# Side-chain replacements in a minibinder against a Bdellovibrio KH domain protein

The target was a KH domain-containing protein from an unclassified Bdellovibrio.

Target sequence: MEEVSKPLVIRKRVASVEKTTAATVTPVACNKDEVIETVRKQLESFLHLLVDHPTEVKISVEQGERTTIFKIDCTQRNLGKVLGCKGKMITSLRNMALAVTARHGFRSIIEVPYYANANAVAESECKELKTAF

Starting binder: GARFRYKNKKGKFKYADLYEDEDGYWSLEVYKDYDDDEPELEIQFSKKTLKELGIKVPNEDDEYYEYYKSSADVVYKILGLDPEKTPLYLVYPN

A model of the two together, with the target as the first chain:
Amino acid sequence: MEEVSKPLVIRKRVASVEKTTAATVTPVACNKDEVIETVRKQLESFLHLLVDHPTEVKISVEQGERTTIFKIDCTQRNLGKVLGCKGKMITSLRNMALAVTARHGFRSIIEVPYYANANAVAESECKELKTAF
Amino acid sequence: GARFRYKNKKGKFKYADLYEDEDGYWSLEVYKDYDDDEPELEIQFSKKTLKELGIKVPNEDDEYYEYYKSSADVVYKILGLDPEKTPLYLVYPN
Repeated sequence: MEEVSKPLVIRKRVASVEKTTAATVTPVACNKDEVIETVRKQLESFLHLLVDHPTEVKISVEQGERTTIFKIDCTQRNLGKVLGCKGKMITSLRNMALAVTARHGFRSIIEVPYYANANAVAESECKELKTAF
Repeated sequence: GARFRYKNKKGKFKYADLYEDEDGYWSLEVYKDYDDDEPELEIQFSKKTLKELGIKVPNEDDEYYEYYKSSADVVYKILGLDPEKTPLYLVYPN
């Protein structure tokens, strides 16, 4: 039968969107760096209120070609609070950051470290919420 | 799908994007930058390959940790990365 001939051929997408590969034009370019730093600070401040060891949680920024990356640098013992029960906290943070940056004309994502035993920490967060009520 | 950021053996950050296509094949795509249109590496494989490697097939209906753990295990094994030496950074697909 036919060989799988297509996966290794790297060809440019022919969609008209490729014509916009220049560094993205943003309607508020002069404010982008200020928005980024504000979001970084707000996310960091929120996390410091949420986690047990705030001094071990920091957020830095990396600029991709079209996407801003908020990099959460946090120790494993704080990761449970950052992720939240079933990942709901980090999902909420990602949605909030994206809503703000999209409003200002650019896309953002949030990076979180992966640790092999993060599930045990996340499960603990779920039990903690149940007992608090 | 799941996407991870990692530092390769040359010390360069890369993005590993893992997903199952409509045909039931799995693809692992490696990008230099998050926004790149084309991967620098694309590896396609089947569920059989994952089972032969002893890796649980990722399933988005699993609990959050189980899905990301199985996805991370695929990335480590397929790319030949050492979990003790190469941390992965979970990046939410957008």

All structures and changes in binding described here were computed, not measured.

## Strand 4 and the loop before helix 2

The first step was E42F, in the binder's fourth strand, where Glu42 had no consistent partner on the target. The variant ranked lower than the starting design, which stayed as the reference. It could not be placed reliably, and no lost Glu42 contact explained why.

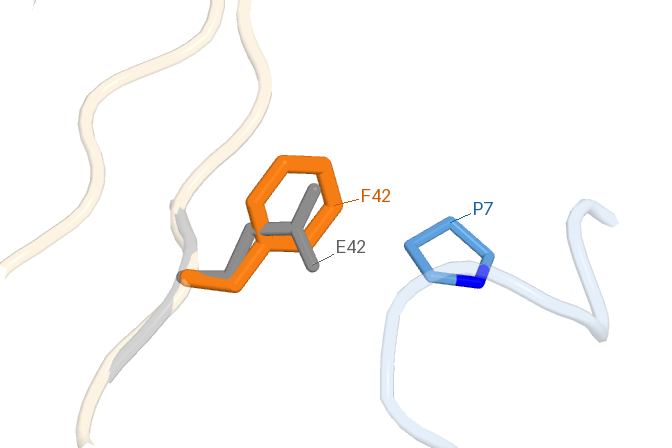
E42F near target Pro7, overlaid on the earlier pose, with the old side chain gray, the new one orange and target residues blue. Only one of the repeated predictions is pictured each time, with dashes for its possible hydrogen bonds; only those that persist from model to model count as bonds in the text.

Next, N59S replaced a loop asparagine that also lacked a lasting target contact. This design was far superior by the score and became the reference. Ser59 was no more engaged, but binder Arg5, Phe13 and Tyr15 now packed against target Ile69, Glu62 and Ile109, respectively, while binder Asp35 stopped packing on target Arg66. The benefit was presumably indirect, perhaps through the loop's conformation.

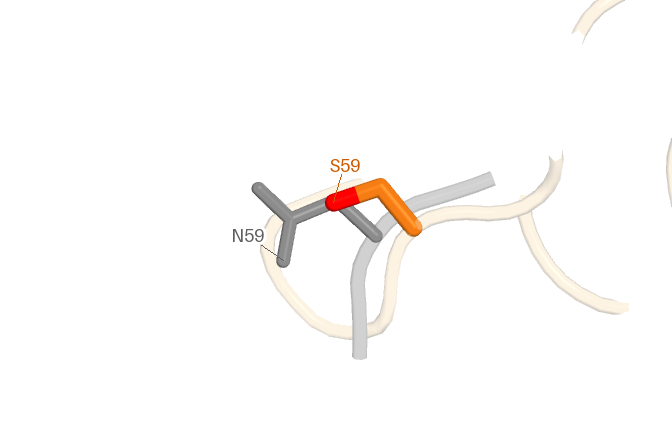
N59S, with no target residue near enough to be drawn.

## Helix 2 and the binding loops

D35P/Y65E altered two contact sites. In the binder's acidic loop, Asp35 had hydrogen-bonded to target Thr67 and formed a salt bridge with Arg107; in helix 2, Tyr65 had rested on target Leu83, Ala118 and Asn119. The pair ranked far lower, with no dependable binding mode. Losing the salt bridge or putting a charge against a largely nonpolar patch could each have been responsible.

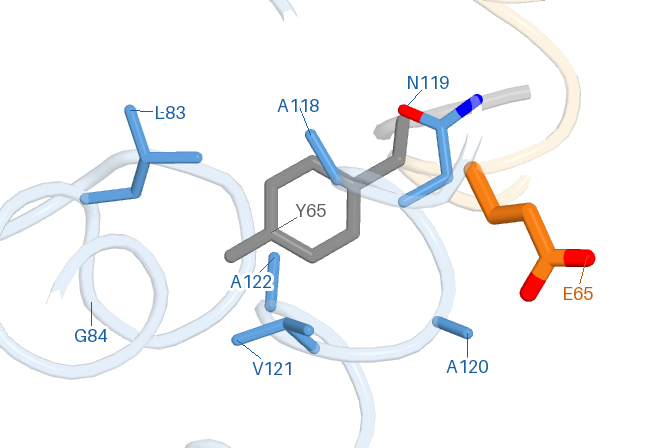
Y65E with target Leu83, Gly84 and Ala118 through Ala122.

Also in helix 2, Y68E replaced a tyrosine that only grazed target Tyr114. It was inferior by the score. Glu68 packed on Tyr114 and binder Glu42 gained a salt bridge to target Arg11, but binder Phe13 and Tyr65 left target Glu62 and Ala118, respectively. Those losses may have outweighed the gains.

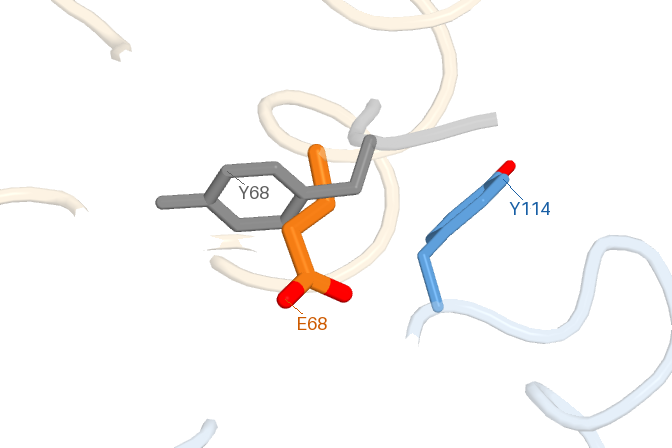
Y68E beside target Tyr114.

D36Y/E63L removed two acidic loop side chains from the binder: Asp36 had formed a salt bridge with target Arg66, and Glu63 had sat near the similarly charged target Glu123. The result ranked far below the reference, and its placement was uncertain. Any relief of repulsion may have been outweighed by the lost bridge, though neither replacement was tested alone.

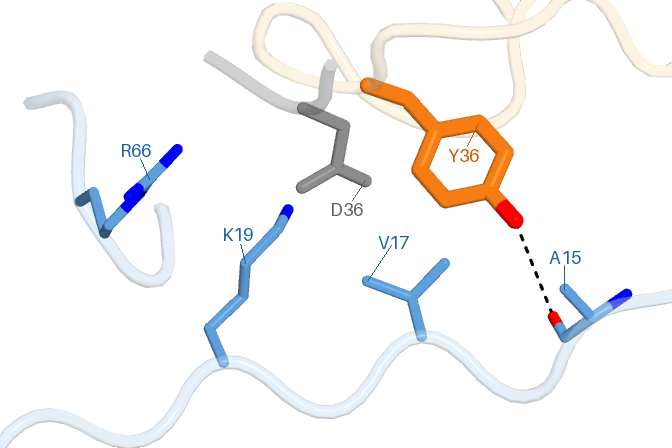
D36Y with target Ala15, Val17, Lys19 and Arg66.

Q44R/L90P involved two residues that bound through their main chain. Gln44 in strand 4 had paired with the backbone of target Val9, and Leu90 in the binder's C-terminal loop had hydrogen-bonded to target Arg94 and the Val112 backbone. By the score this variant was greatly inferior, and no trustworthy complex emerged. Proline has no amide hydrogen and could have broken the Val112 pairing, although Arg44 may also have contributed.

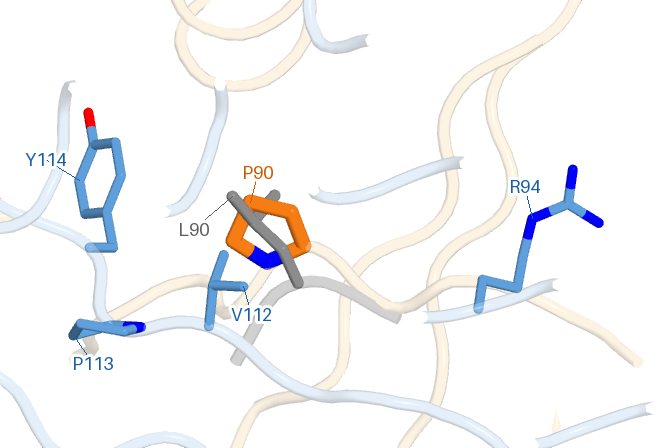
L90P with target Arg94, Val112, Pro113 and Tyr114.

Y65L came alone, changing the binder ring that lay on target Leu83, Ala118 and Asn119. It ranked much lower and had no convincing position on the target. Since leucine is hydrophobic too, the site apparently required more than a greasy side chain, perhaps tyrosine's reach, flat shape or hydroxyl.

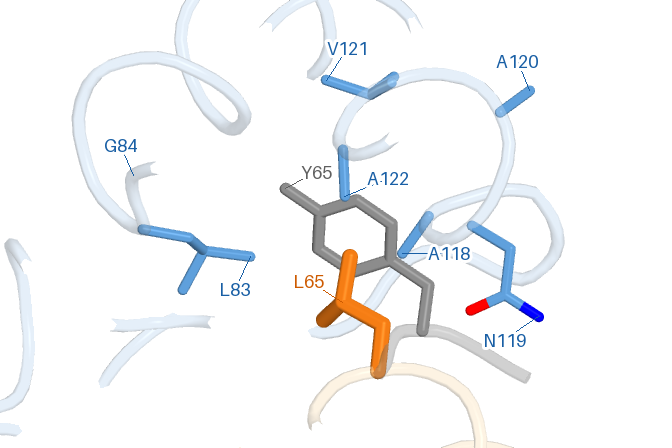
Y65L with target Leu83, Gly84 and Ala118 through Ala122.

Its neighbor was replaced in Y64D; binder Tyr64 had lain against the target loop at Lys86 and Gly87. The design was far inferior by the score, with its docking unresolved. A nearby lysine might seem to invite aspartate, but a short carboxylate probably could not cover the backbone that glycine leaves exposed.

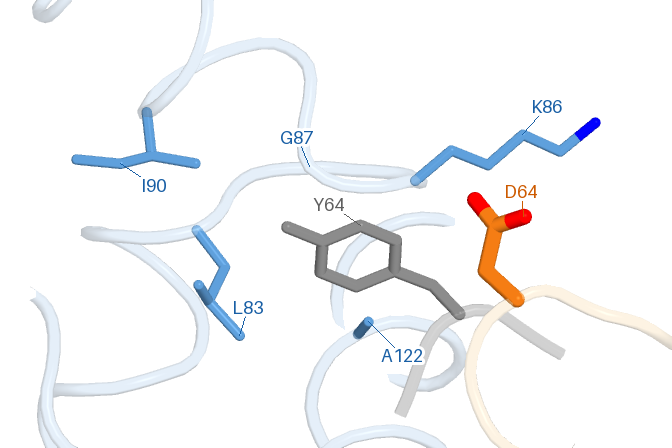
Y64D with target Leu83, Lys86, Gly87, Ile90 and Ala122.

Y65W enlarged the binder ring facing target Leu83, Ala118 and Asn119. This ranked far lower than the reference. Trp65 kept those partners and added target Tyr114 and Ala122, but the binder shifted, and its Asn94 stopped packing on target Arg94. The indole may have fitted only by displacing the rest of the interface, suggesting that shape mattered more than the area touched.

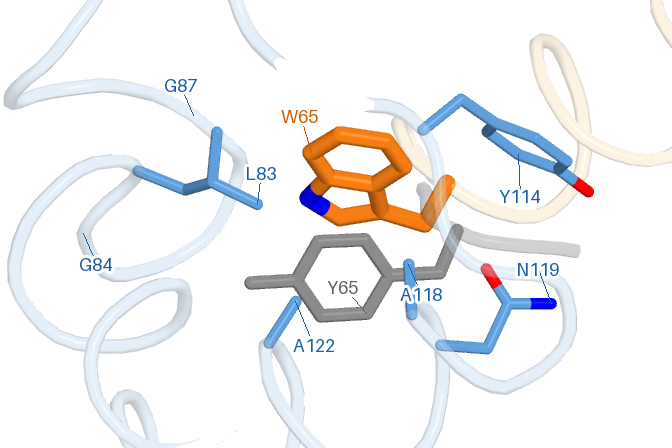
Y65W with target Leu83, Gly84, Gly87, Tyr114, Ala118, Asn119 and Ala122.

## The edges of the interface

In strand 4, E40N/L41F replaced two peripheral residues: Glu40 had brushed target Lys12 and Arg13, and Leu41 had brushed Arg11. The score put the pair far behind. Neither new side chain held a contact. Despite some added packing elsewhere, binder Leu90 lost its hydrogen bond to target Arg94, and binder Val91 and Asn94 lost packing on target Glu111 and Arg94. The cost may therefore have arisen at the C-terminal loop.

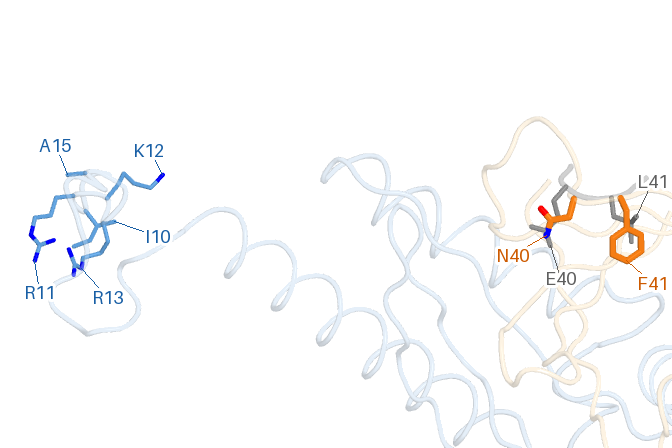
E40N/L41F with target Ile10 through Arg13 and Ala15.

Y64F removed just the hydroxyl from the binder ring on target Lys86 and Gly87. The variant ranked far lower and could not be positioned with confidence. Together with Y64D, this suggested a need for the whole tyrosine, although no hydrogen bond from its hydroxyl had been seen that would explain it.

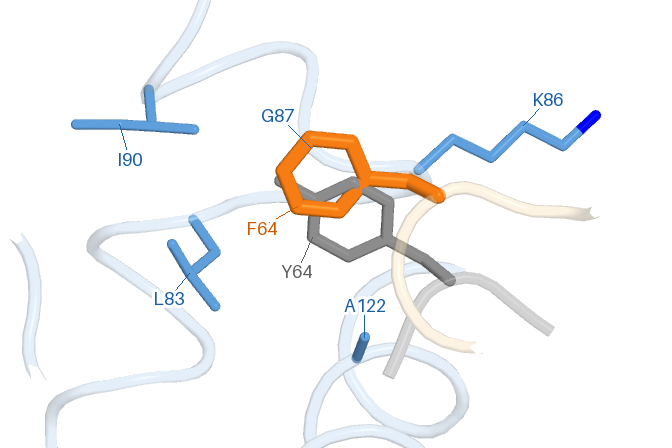
Y64F with target Leu83, Lys86, Gly87, Ile90 and Ala122.

E40Q/K48T changed binder Glu40, in marginal contact with target Lys12 and Arg13, and Lys48 in helix 1, which had no regular partner. The two designs ranked about level, so the reference was kept. Gln40 paired with the backbone of target Arg13, while Thr48 stayed unengaged. Binder Tyr64 gained target Ala122 as Tyr65 lost Asn119, and these small changes may have balanced out.

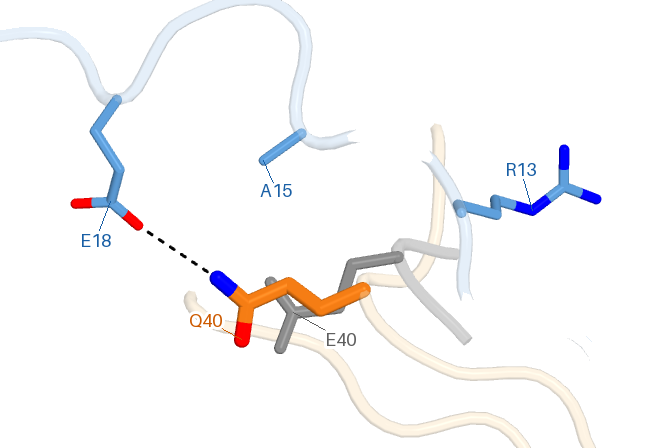
E40Q with target Arg13, Ala15 and Glu18.

In the binder's acidic loop, Y34M replaced a ring that had packed on target Thr67 and Ile109. It proved inferior by the score. Met34 only skimmed target Arg107, and binder Phe13 and Tyr15 also came away from target Glu62 and Ile109, though other contacts formed. A flexible methionine probably covered this surface less well than a broad ring.

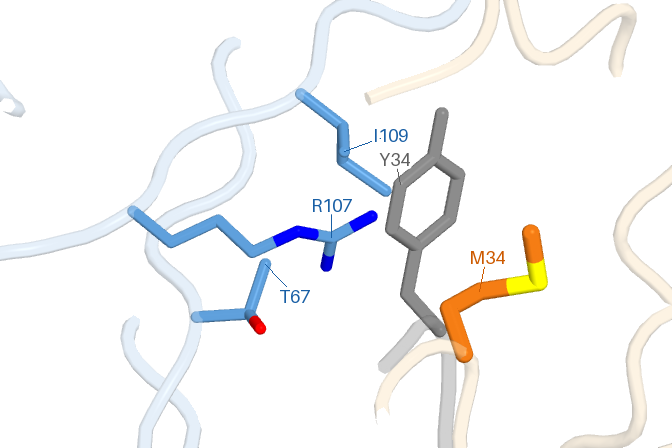
Y34M with target Thr67, Arg107 and Ile109.

## The C-terminal loop and the surface around target Tyr114

I43E/L88I combined a strand 4 position, where Ile43 had scarcely reached target Val9, with Leu88, whose backbone paired with that of target Tyr114. The pair ranked higher and was carried forward as the reference. Glu43 made no persistent contact, whereas Ile88 kept the hydrogen bond and also packed on Tyr114. That packing may have helped, but the two effects could not be separated.

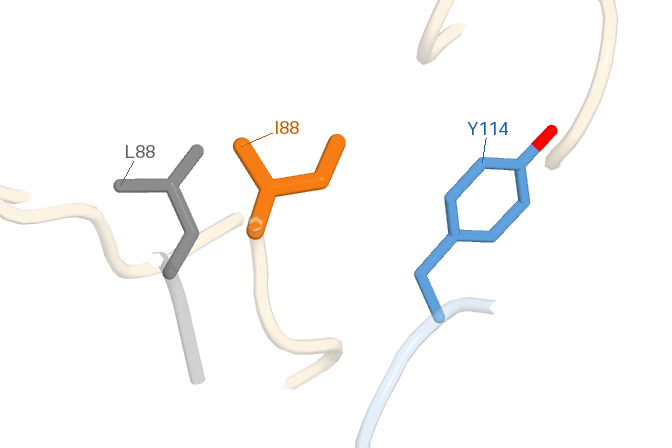
L88I beside target Tyr114.

In E42Q/L90I, binder Glu42 had been free of steady contacts, while the Leu90 backbone had bonded to target Arg94 and Val112. The outcome was far inferior by the score. Gln42 remained unengaged; Ile90 kept the Val112 bond and packed on target Tyr114, but lost the bond to Arg94. Branching close to the main chain may have disturbed it, though Gln42 could not be excluded as a cause.

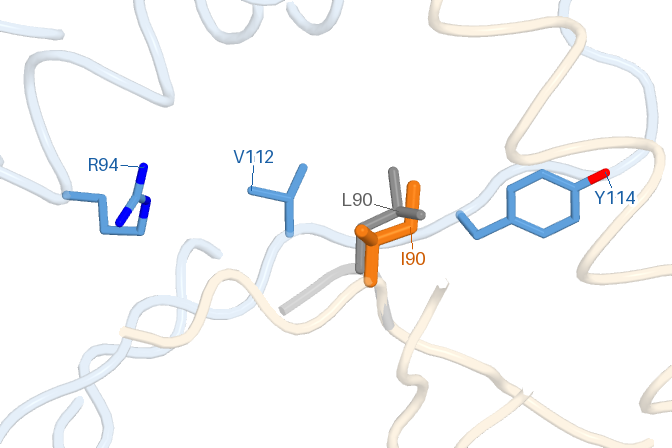
L90I with target Arg94, Val112 and Tyr114.

I88L/L90M restored the binder's original leucine where Ile88 had bonded to and packed on target Tyr114, and again replaced Leu90, the partner of target Arg94 and Val112. This ranked above the reference and took its place. Leu88 retained both Tyr114 interactions. Met90 preserved both backbone bonds and added packing on target Val112 and Tyr114. An unbranched chain plausibly reached that surface without straining the backbone, although it was not tested alone.

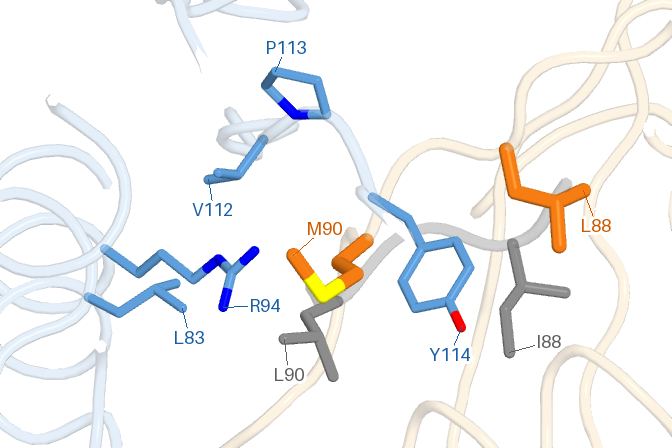
I88L/L90M with target Leu83, Arg94, Val112, Pro113 and Tyr114.

Y65I/Y68M replaced two tyrosines in helix 2. By now Tyr65 packed on target Leu79, Leu83, Tyr114 and Ala118 and hydrogen-bonded to the Tyr115 backbone, while Tyr68 just reached Tyr114. The variant ranked lower. Ile65 touched target Asn119 and Ala122 instead, and Met68 remained marginal. Binder Tyr64 and Met90 picked up target Leu83, but probably could not make up for the missing ring and hydrogen bond.

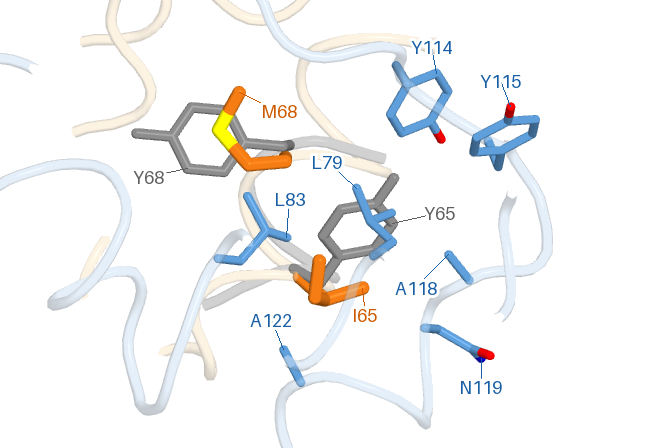
Y65I/Y68M with target Leu79, Leu83, Tyr114, Tyr115, Ala118, Asn119 and Ala122.

R5L/Y89L introduced two leucines. Arg5, in the binder's first strand, had formed salt bridges with target Glu62 and Glu111 and packed on Ile69; binder Tyr89 had covered target Glu111, Val112 and Pro113. By the score the pair was much inferior, and the complex was poorly defined. Leucine could supply neither the charge nor the broad ring, so either loss might have been decisive.

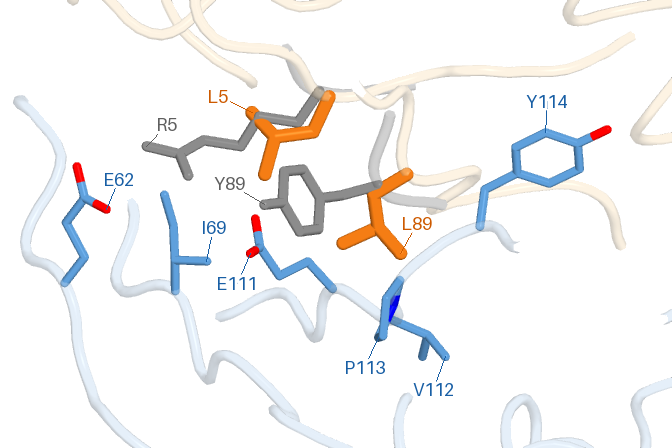
R5L/Y89L, overlaid on the earlier pose, with target Glu62, Ile69 and Glu111 through Tyr114.

Y68E was then tried on the current reference, where binder Tyr68 still made only glancing contact with target Tyr114. This time it was superior by the score and was kept. Glu68 was equally peripheral, but binder Met90 now packed on target Leu83. The earlier attempt had been made with Ile43 and Leu90 in the binder, so the effect apparently depended on context, possibly on Met90 being available to reach Leu83.

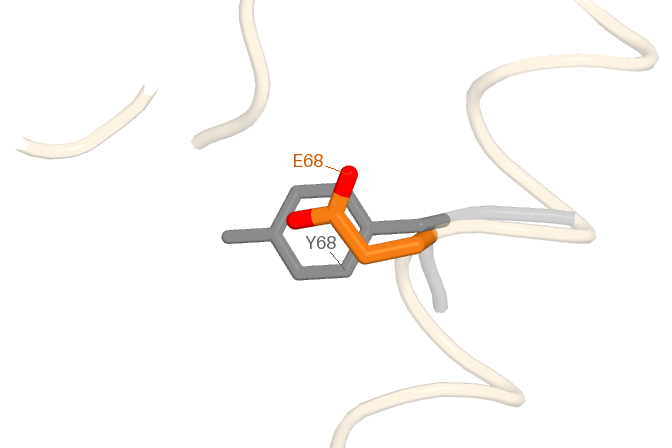
Y68E, with no target residue within drawing range.

## The complex and the target's preferences

The best design carried I43E/N59S/Y68E/L90M. It ranked far higher than the start, and its interface was predicted with confidence.

Final binder: GARFRYKNKKGKFKYADLYEDEDGYWSLEVYKDYDDDEPELEEQFSKKTLKELGIKVPSEDDEYYEYEKSSADVVYKILGLDPEKTPLYMVYPN

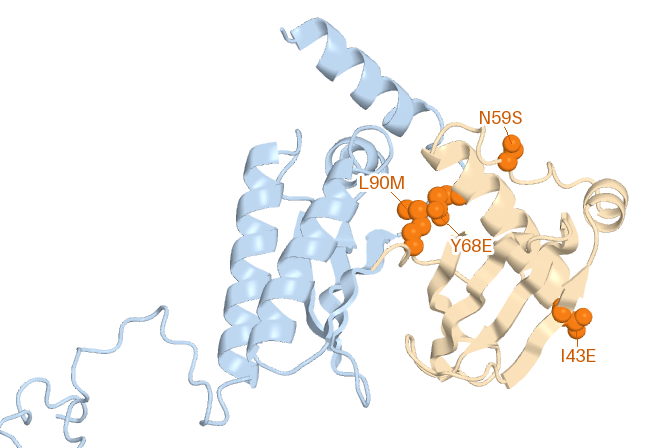
The whole final complex, with the target pale blue, the binder pale orange and side chains differing from the start as orange spheres.

The predictions favored a binder whose residues 88 and 90 paired with the backbone of target Tyr114 and Val112, with the hydrogen bond to target Arg94 intact. Methionine at 90 added packing on target Leu83, Val112 and Tyr114, whereas designs with proline or isoleucine there ranked far lower. Either leucine or isoleucine served at 88.

They also favored tyrosine at binder position 64, over target Lys86 and Gly87, and at 65, against target Leu79, Leu83, Tyr114 and Ala118. Every variant that altered either ranked lower, even those with other aromatic rings. Binder Tyr34, near target Ile109, was preferred to methionine.

Evidence from paired replacements, and thus less certain, supported keeping binder Tyr89 over target Glu111 to Pro113, Arg5 between target Glu62 and Glu111, and Asp35 and Asp36 opposite target Arg107 and Arg66. The modelled gains came with polar residues at the peripheral binder positions 43, 59 and, depending on context, 68. The changes to avoid were those that disturbed the tyrosines, salt bridges or backbone pairing, even when they offered new contacts in exchange.